# Mutating a nanobody against a RelE/ParE family toxin

The target is a bacterial type II toxin-antitoxin system RelE/ParE family toxin.

Target sequence: MFAVVFTRQAKEDLRRLDKPIAQRVLNKIRWLAENISNITPQPLTGPWQGVYKLRVGPYRVLYTLQTQEQQITILLIRHRSEVYKT

Starting nanobody, numbered sequentially along the chain: QVQLVESGGGSVQAGGSLRLSCVASGDTSSLMYMGWFRQAPGKEREGVAALIPVVDITYYADSVKGRFTVSLDNAKNTVYLQMNSLKPEDTALYYCAATKNYPPNWRSSGQYDYWGQGTQVTVSA

The two are predicted to dock like this:
């Protein structure tokens, strides 16, 4: 079972969400941690090499994996329309 | 480093109320979960209540729902456990716990990095 760590930005993103949406995001992240060993993570393309996405309705949770440490690092939580903005 | 100090334990008759406090100090902004565990003599430690400070989402064991309330005072870095309608089976050593991680199961004591010393709650019939 993987440990989950949030970056400071990911915590700020979580804080800005409506509470029901934040609960859905957190529940899906829990599911990810429980199931990451049995699924194929969906990588982002382009400049986001090494970053994966988790879909939660219209939102995307961007994360990295540290498989040796059995850790998931949550980087960002953004609406799908705002993923990849520079 | 995070340090947790509990207070507010004591003896009370069944039906009474107690409020436990847990003061957090150190790198408290890094915490993802804070909560309460309890352990009765001869029993395993069990999760009582927890909250996620950043979004104020709370969790409760079924045995305490409707009677216990967990809350956070950010200004004082203090987590409270308001315990109402206490029963003799609530008698236990109560621990404050916290972690920087997001545990898959808030009840899993092994996922919490920081622990207080515990405060005794005794409920007489």
């Amino acid at each position: 079972m993987f440990a989950v760590v949030f970056t400071r930005q990911a915590k700020e993103d979580l804080r800005r969400l409506d509470k029901p949406i934040a609960q859905r995001v957190l529940n899906k992240i829990r599911w990810l941690a429980e199931n990451i060993s049995n699924i194929t993570p969906q990588p982002l393309t382009g400049p986001w090499q090494g970053v994966y996405k988790l879909r939660v309705g219209p939102y995307r949770v961007l994360y990295t994996l540290q498989t040796q440490e059995q850790q998931i690092t949550i980087l960002l939580i953004r609406h799908r329309s705002e993923v990849y903005k520079t | 480093q995070v340090q947790l100090v509990e207070s507010g334990g004591g003896s009370v008759q069944a039906g009474g109320s107690l409020r436990l406090s847990c003061v957090a100090s150190g790198d408290t902004s890094s915490l993802m979960y804070m909560g309460w565990f309890r352990q009765a003599p001869g029993k395993e430690r069990e999760g009582v209540a927890a909250l996620i400070p950043v979004v104020d989402i709370t969790y409760y064991a079924d045995s305490v729902k409707g009677r216990f309330t967990v809350s956070l005072d950010n200004a004082k870095n203090t987590v409270y456990l308001q315990m109402n309608s206490l029963k003799p089976e609530d008698t236990a050593l109560y621990y404050c716990a916290a972690t920087k991680n997001y545990p898959p199961n808030w009840r899993s004591s092994g996922q919490y990095d920081y622990w207080g010393q515990g405060t005794q709650v005794t409920v007489s019939a």

Every structure and binding effect described here is computed, not measured.

## L31Y/V55M/N101Q/Y102E

Binder Y102 pairs backbones with target V4, packs against V4, F6, L26, I29 and R30, and hydrogen-bonds to R30 and the L26 backbone. Binder V55 contacts target L14, while L31 and N101 only graze the toxin. Is this variant predicted to bind less or more avidly than the starting design?

Result: Far less avidly, with no reliable pose. Putting charged glutamate in a largely hydrophobic site is a plausible cause, though four positions change together.

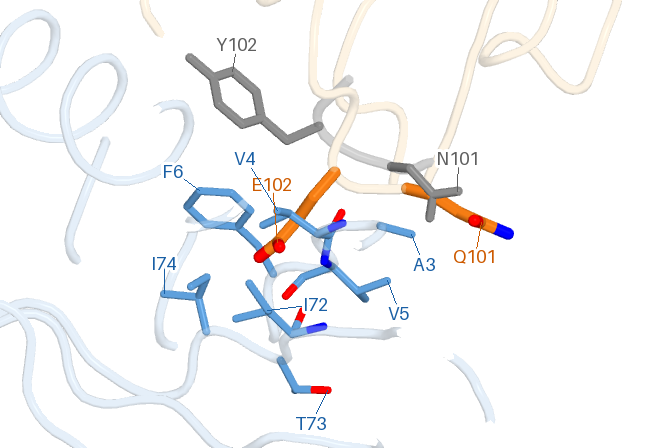
Y102E and N101Q laid onto the earlier pose near target A3 to F6, with old side chains gray, new ones orange and target residues blue. Throughout, dashed lines are the polar contacts of just the one model drawn; the discussion ignores those that don't recur across predictions.

## N101R

Binder N101, in CDR3, brushes target V4 and V5. What is the predicted net effect of N101R on binding?

Result: A net gain, and N101R is carried forward. Arginine only skims target A3, V4 and V5. Target R30 gains packing from binder P104 but loses its hydrogen bond to Y102. These small shifts do not clearly explain the gain.

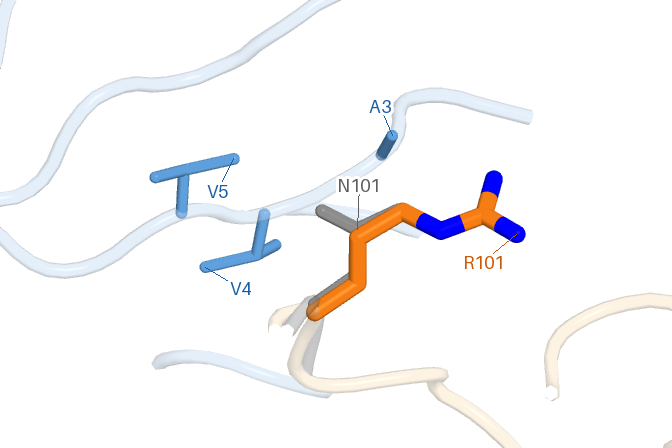
N101R beside target A3, V4 and V5.

## V54I/R101N

Binder V54 rests on target K11 and R15, and R101 skims target A3 to V5. True or false: V54I/R101N would cost some predicted binding.

Result: True, binding is lost in the model. I54 keeps the same partners and binder M32 reaches target K11, but Y102 and P104 stop packing against target R30. Undoing N101R may be enough to explain the loss.

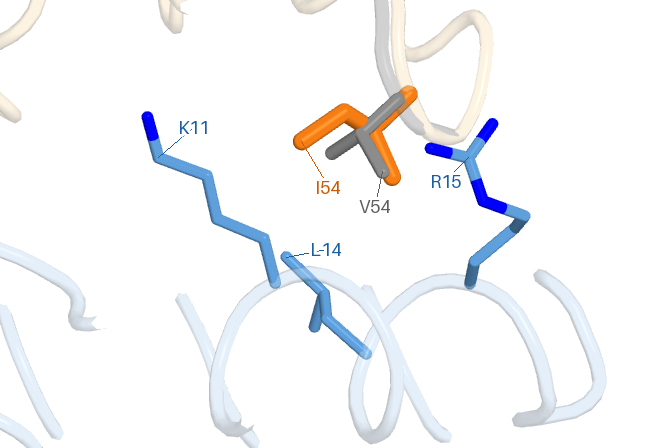
V54I with target K11, L14 and R15.

## L31P/D56Y/I57Y/Y102F

Binder L31 grazes target K11, D56 makes a backbone hydrogen bond with target K19, and I57 lies against target K19 and Q23. Y102 sits between the toxin's first strand and a helix. Would you expect these mutations to destabilise the complex?

Result: Yes, it is likely greatly destabilised, and no dependable pose emerges. Proline may distort CDR1, or two tyrosines may crowd CDR2.

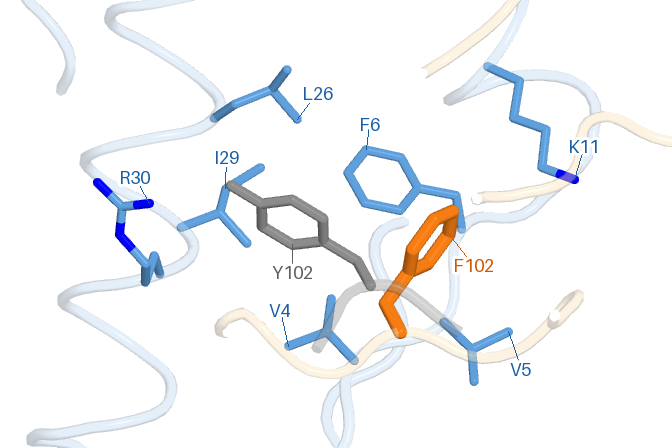
Y102F laid onto the earlier pose near target V4, F6, L26, I29 and R30.

## V55W/I57S/Y59H/P104Y

Binder V55 contacts target L14, I57 contacts target K19 and Q23, and Y59 brushes Q23. Binder P104 meets target M1, R30 and E34. What's the predicted binding outcome?

Result: A large reduction, with no trustworthy pose. Two compact side chains become bulky aromatics while serine removes hydrophobic surface, and any of these could spoil the fit.

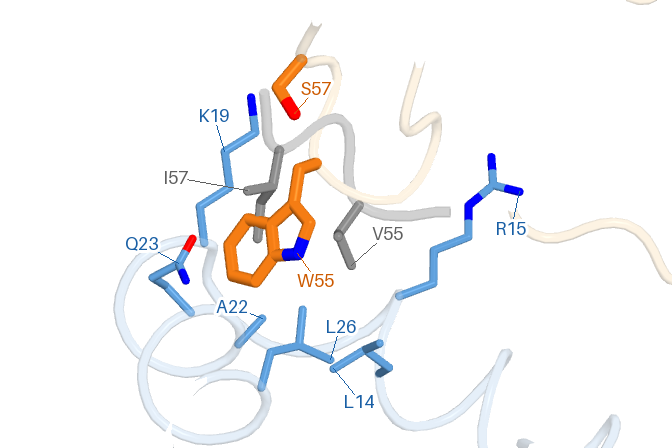
V55W and I57S near target L14, K19, A22 and Q23.

## R101W/Y102W

Binder R101 lightly touches the toxin's first strand, and Y102 packs against target V4, F6, L26, I29 and R30. Is the variant predicted to bind less or more avidly than the best design so far?

Result: Much less avidly, and its placement is uncertain. Adjacent tryptophans may be too bulky where CDR3 pairs with the target strand.

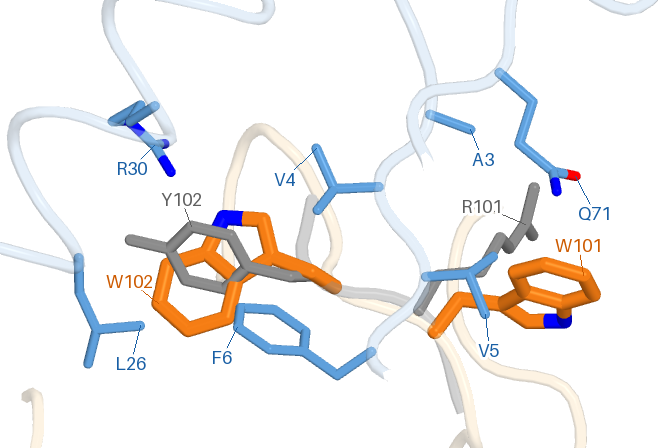
R101W and Y102W near target V4, F6, L26 and R30.

## S29D/Y102F

Binder S29 grazes target K11, and Y102 hydrogen-bonds to the target L26 backbone from within its hydrophobic site. What is the net effect on modelled binding?

Result: A net gain, and both mutations are kept. F102 gives up that bond but retains the packing and backbone pairing. D29 makes a backbone hydrogen bond with target K11, which binder M32 now also contacts. Binder Y33 and Y59 hydrogen-bond to target R30, while P104 stops packing against it. Phenylalanine may suit the nonpolar site and aspartate the nearby lysine, but their contributions cannot be separated.

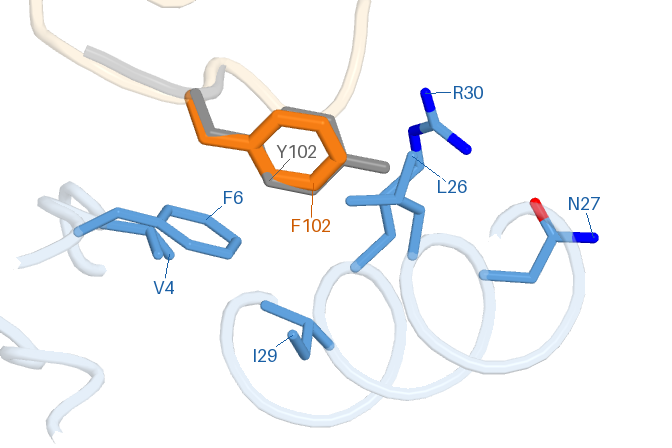
Y102F among target V4, F6, L26, I29 and R30.

## P104V

Binder P104 lies against target M1 and E34. True or false: P104V would cost some predicted binding.

Result: False; modelled binding is about the same, and proline stays. Valine keeps both contacts and adds a backbone hydrogen bond with target R30. Either compact, nonpolar side chain seems to fit.

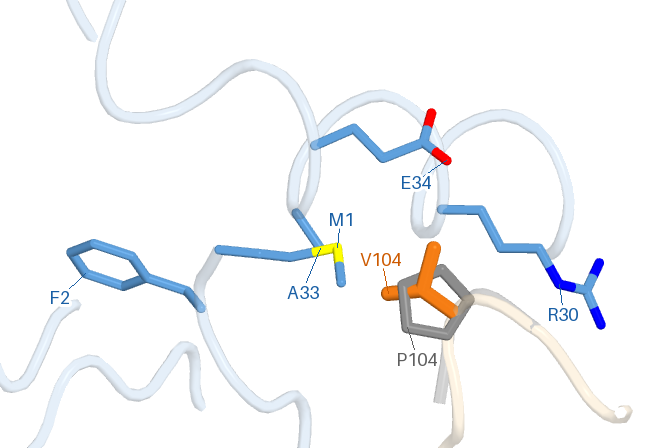
P104V near target M1, R30, A33 and E34.

## Y33F/V54E/V55T/P104D

Binder Y33 hydrogen-bonds to target R30, V54 contacts target L14 and R15, V55 contacts target L14 and A22, and P104 meets target M1 and E34. Would you expect this variant to destabilise the complex?

Result: Yes, the model suggests severely, and finds no convincing pose. Three nonpolar contact residues turn polar or charged, and D104 might repel target E34.

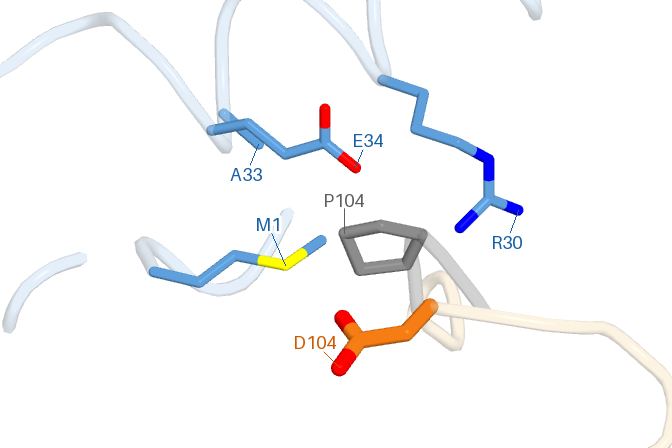
P104D near target M1, R30, A33 and E34.

## D29S/S30H/Y59R/P104S

Binder D29 and S30 make backbone hydrogen bonds with target K11, Y59 bonds to target R30, and P104 touches target M1 and E34. What's the computed binding outcome?

Result: A steep reduction, without a reliable pose. Arginine at 59 could repel target R30, although the other mutations may contribute.

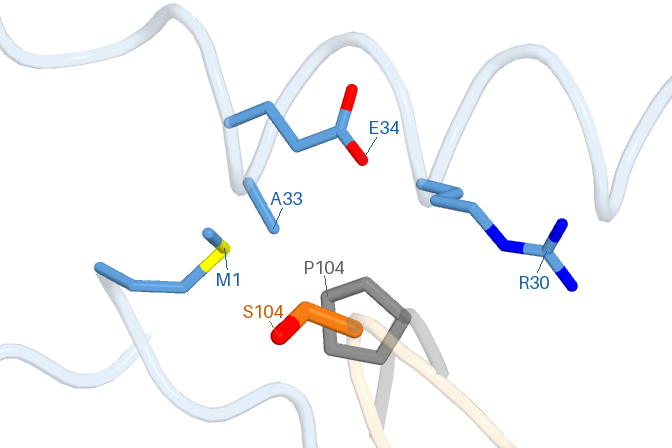
P104S near target M1, R30, A33 and E34.

## Y33D/F102W

Binder Y33 bonds to target R30, and F102 occupies the site around target F6 and L26. Is this variant predicted to bind less or more avidly?

Result: Less avidly. W102 keeps the same partners, but D33 makes no lasting contact. Binder R101 and P104 gain target V5 and A33 respectively, while V54 loses target L14. The larger ring or the new charge may fit poorly; the contacts do not settle which.

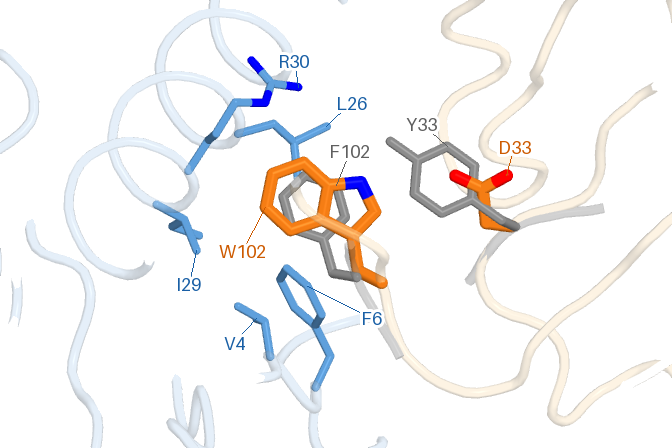
F102W and Y33D with target V4, F6, L26, I29 and R30.

## D56G

Binder D56, in CDR2, makes a backbone hydrogen bond with target K19. What is the predicted net effect of D56G?

Result: Essentially no net effect, and the mutation is not adopted here. Glycine keeps the bond, suggesting that the aspartate side chain contributes little.

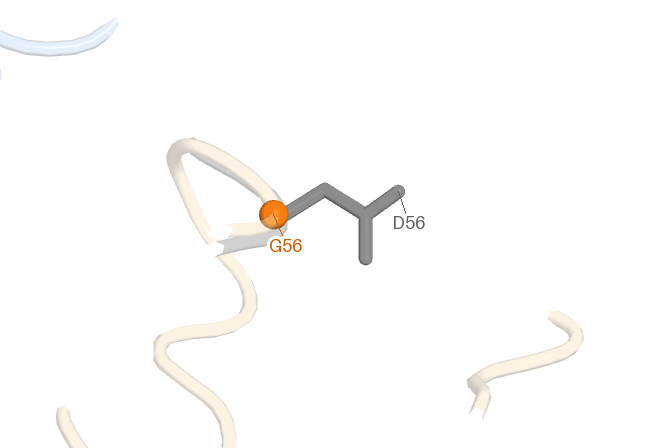
D56G, with no target residue close enough to be drawn.

## M32F/Y33S/D56G/P104V

Binder M32 packs against target F6 and K11, Y33 bonds to target R30, D56 to target K19, and P104 touches target M1 and E34. True or false: this variant would cost some predicted binding.

Result: False; predicted binding rises greatly, and all four mutations are carried forward. F32 adds target L14, and G56 keeps its bond. V104 contacts target M1, V4, R30 and A33, with a backbone hydrogen bond to R30. Binder I57 gains target A22. S33 has no steady partner, S30 loses its bond to target K11, and V54 leaves target L14.

D56G and P104V were each neutral alone, which points to M32F, Y33S or the combination. A phenyl ring plausibly fills the space by target F6 and L14 better than methionine.

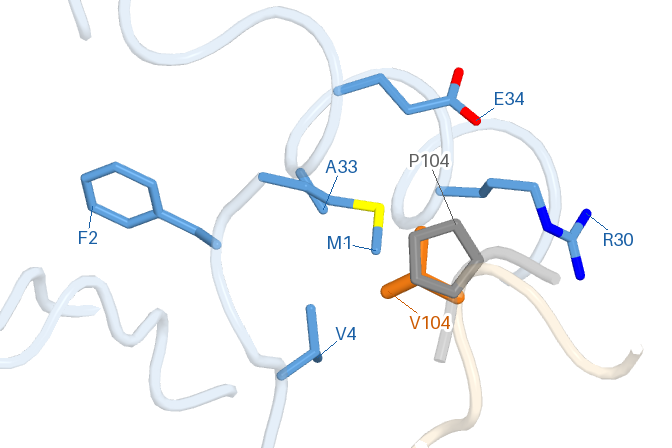
P104V with target M1, V4, R30 and A33.

## V55M

Binder V55 sits against target L14 and A22. Would you expect V55M to destabilise the complex?

Result: Yes, it is likely destabilised. Methionine keeps both partners and also reaches target R15 and K19, so more contact is not necessarily better. Compact valine may fit more snugly and lose less flexibility on binding.

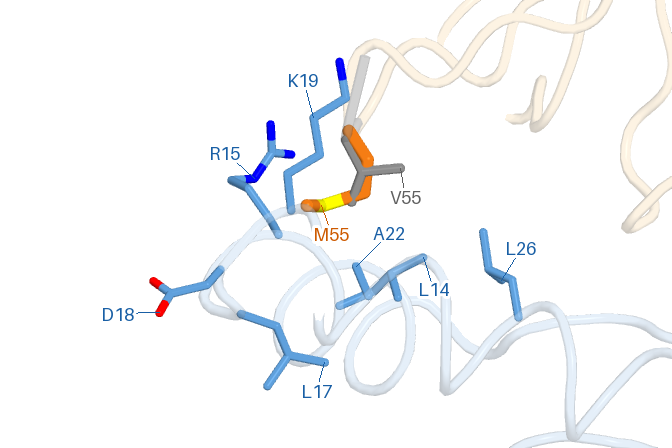
V55M near target L14, R15, K19 and A22.

## L31W/V55E/R101L/F102Y

Binder L31 and R101 only brush the toxin, V55 contacts target L14 and A22, and F102 fills its hydrophobic site. What's the predicted binding outcome?

Result: A large reduction. W31 finds no steady partner, L101 grazes target V4 and V5, Y102 regains the bond to the target L26 backbone, and binder V54 regains target L14. E55 contacts target L14, R15 and A22, and burying its charge there is one plausible cost.

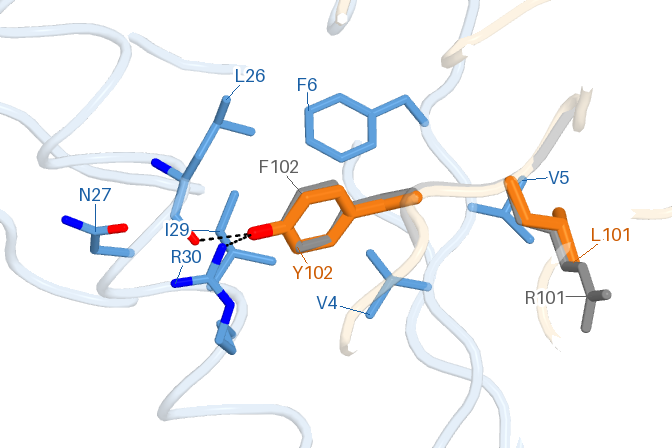
F102Y and R101L near target V4, V5, F6 and L26.

## L31Q/F32Y/V54D/I57Y

Binder L31 grazes target K11, F32 packs against target F6, K11 and L14, V54 touches target R15, and I57 lies on target K19, A22 and Q23. Is the variant predicted to bind less or more avidly?

Result: Far less avidly, and the pose shifts. D54 forms a salt bridge with target K11, and Y57 contacts target L14, K19 and L26. However, Q31 and Y32 have no steady contacts, G56 loses its bond to target K19, and F102 stops packing against target V4. The new polar contacts apparently cannot offset the disrupted packing.

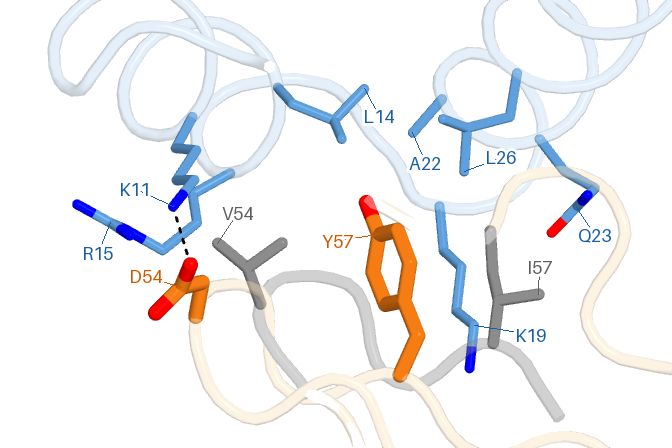
I57Y and V54D near target K11, L14, R15, K19 and L26.

## S30K/F32L/R101F/V104I

Binder S30 and R101 touch the toxin lightly, F32 contacts target F6, K11 and L14, and V104 contacts target M1, V4, R30 and A33. What is the net effect on predicted binding?

Result: A large net loss. L32 no longer reaches target L14, I104 trades target V4 for E34, and F101 packs against target A3 and V5. Poorer packing at 32 may matter, as may placing K30 near the like-charged target K11.

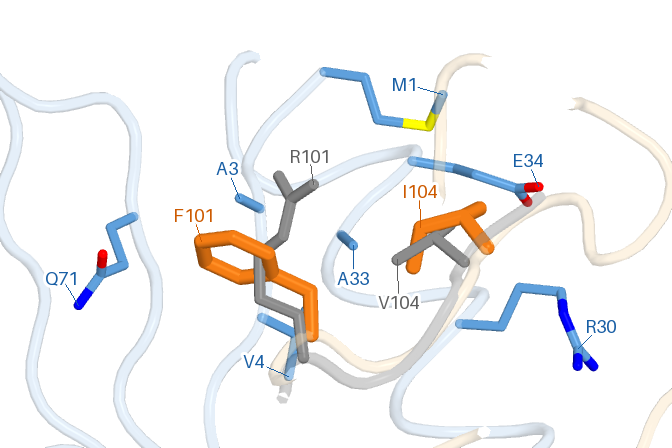
V104I and R101F near target M1, A3, R30, A33 and E34.

## What this target wants from a binder

The best design overall carries S29D/M32F/Y33S/D56G/N101R/Y102F/P104V. It is predicted to bind far better than the starting nanobody, with a confidently modelled interface.

Final sequence: QVQLVESGGGSVQAGGSLRLSCVASGDTDSLFSMGWFRQAPGKEREGVAALIPVVGITYYADSVKGRFTVSLDNAKNTVYLQMNSLKPEDTALYYCAATKRFPVNWRSSGQYDYWGQGTQVTVSA

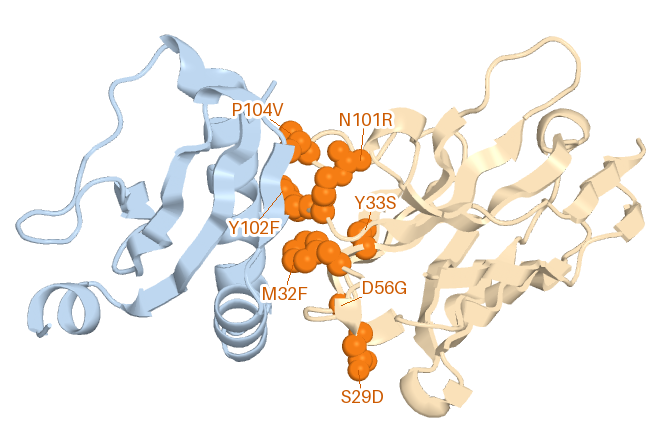
The final complex, with the target pale blue, the binder pale orange and side chains that differ from the start as orange spheres.

The predictions favor a hydrophobic centre built on two binder phenylalanines. F102 pairs backbones with target V4 and packs against V4, F6, L26, I29 and R30, while F32 covers target F6, K11 and L14. Around them, they favor modest aliphatic side chains: V54, V55 and I57 along the target surface from L14 to Q23, and V104 by target M1 and A33.

At the edges, binder D29 and G56 make backbone hydrogen bonds with target K11 and K19, and Y59 bonds to target R30. Arginine is favored over asparagine at binder 101, for unclear reasons.

The predictions argue against methionine at binder 55. More tentatively, since these mutations came in groups, they discourage charges at 54, 55, 102 and 104, tryptophan at 102, and extra bulk in CDR2.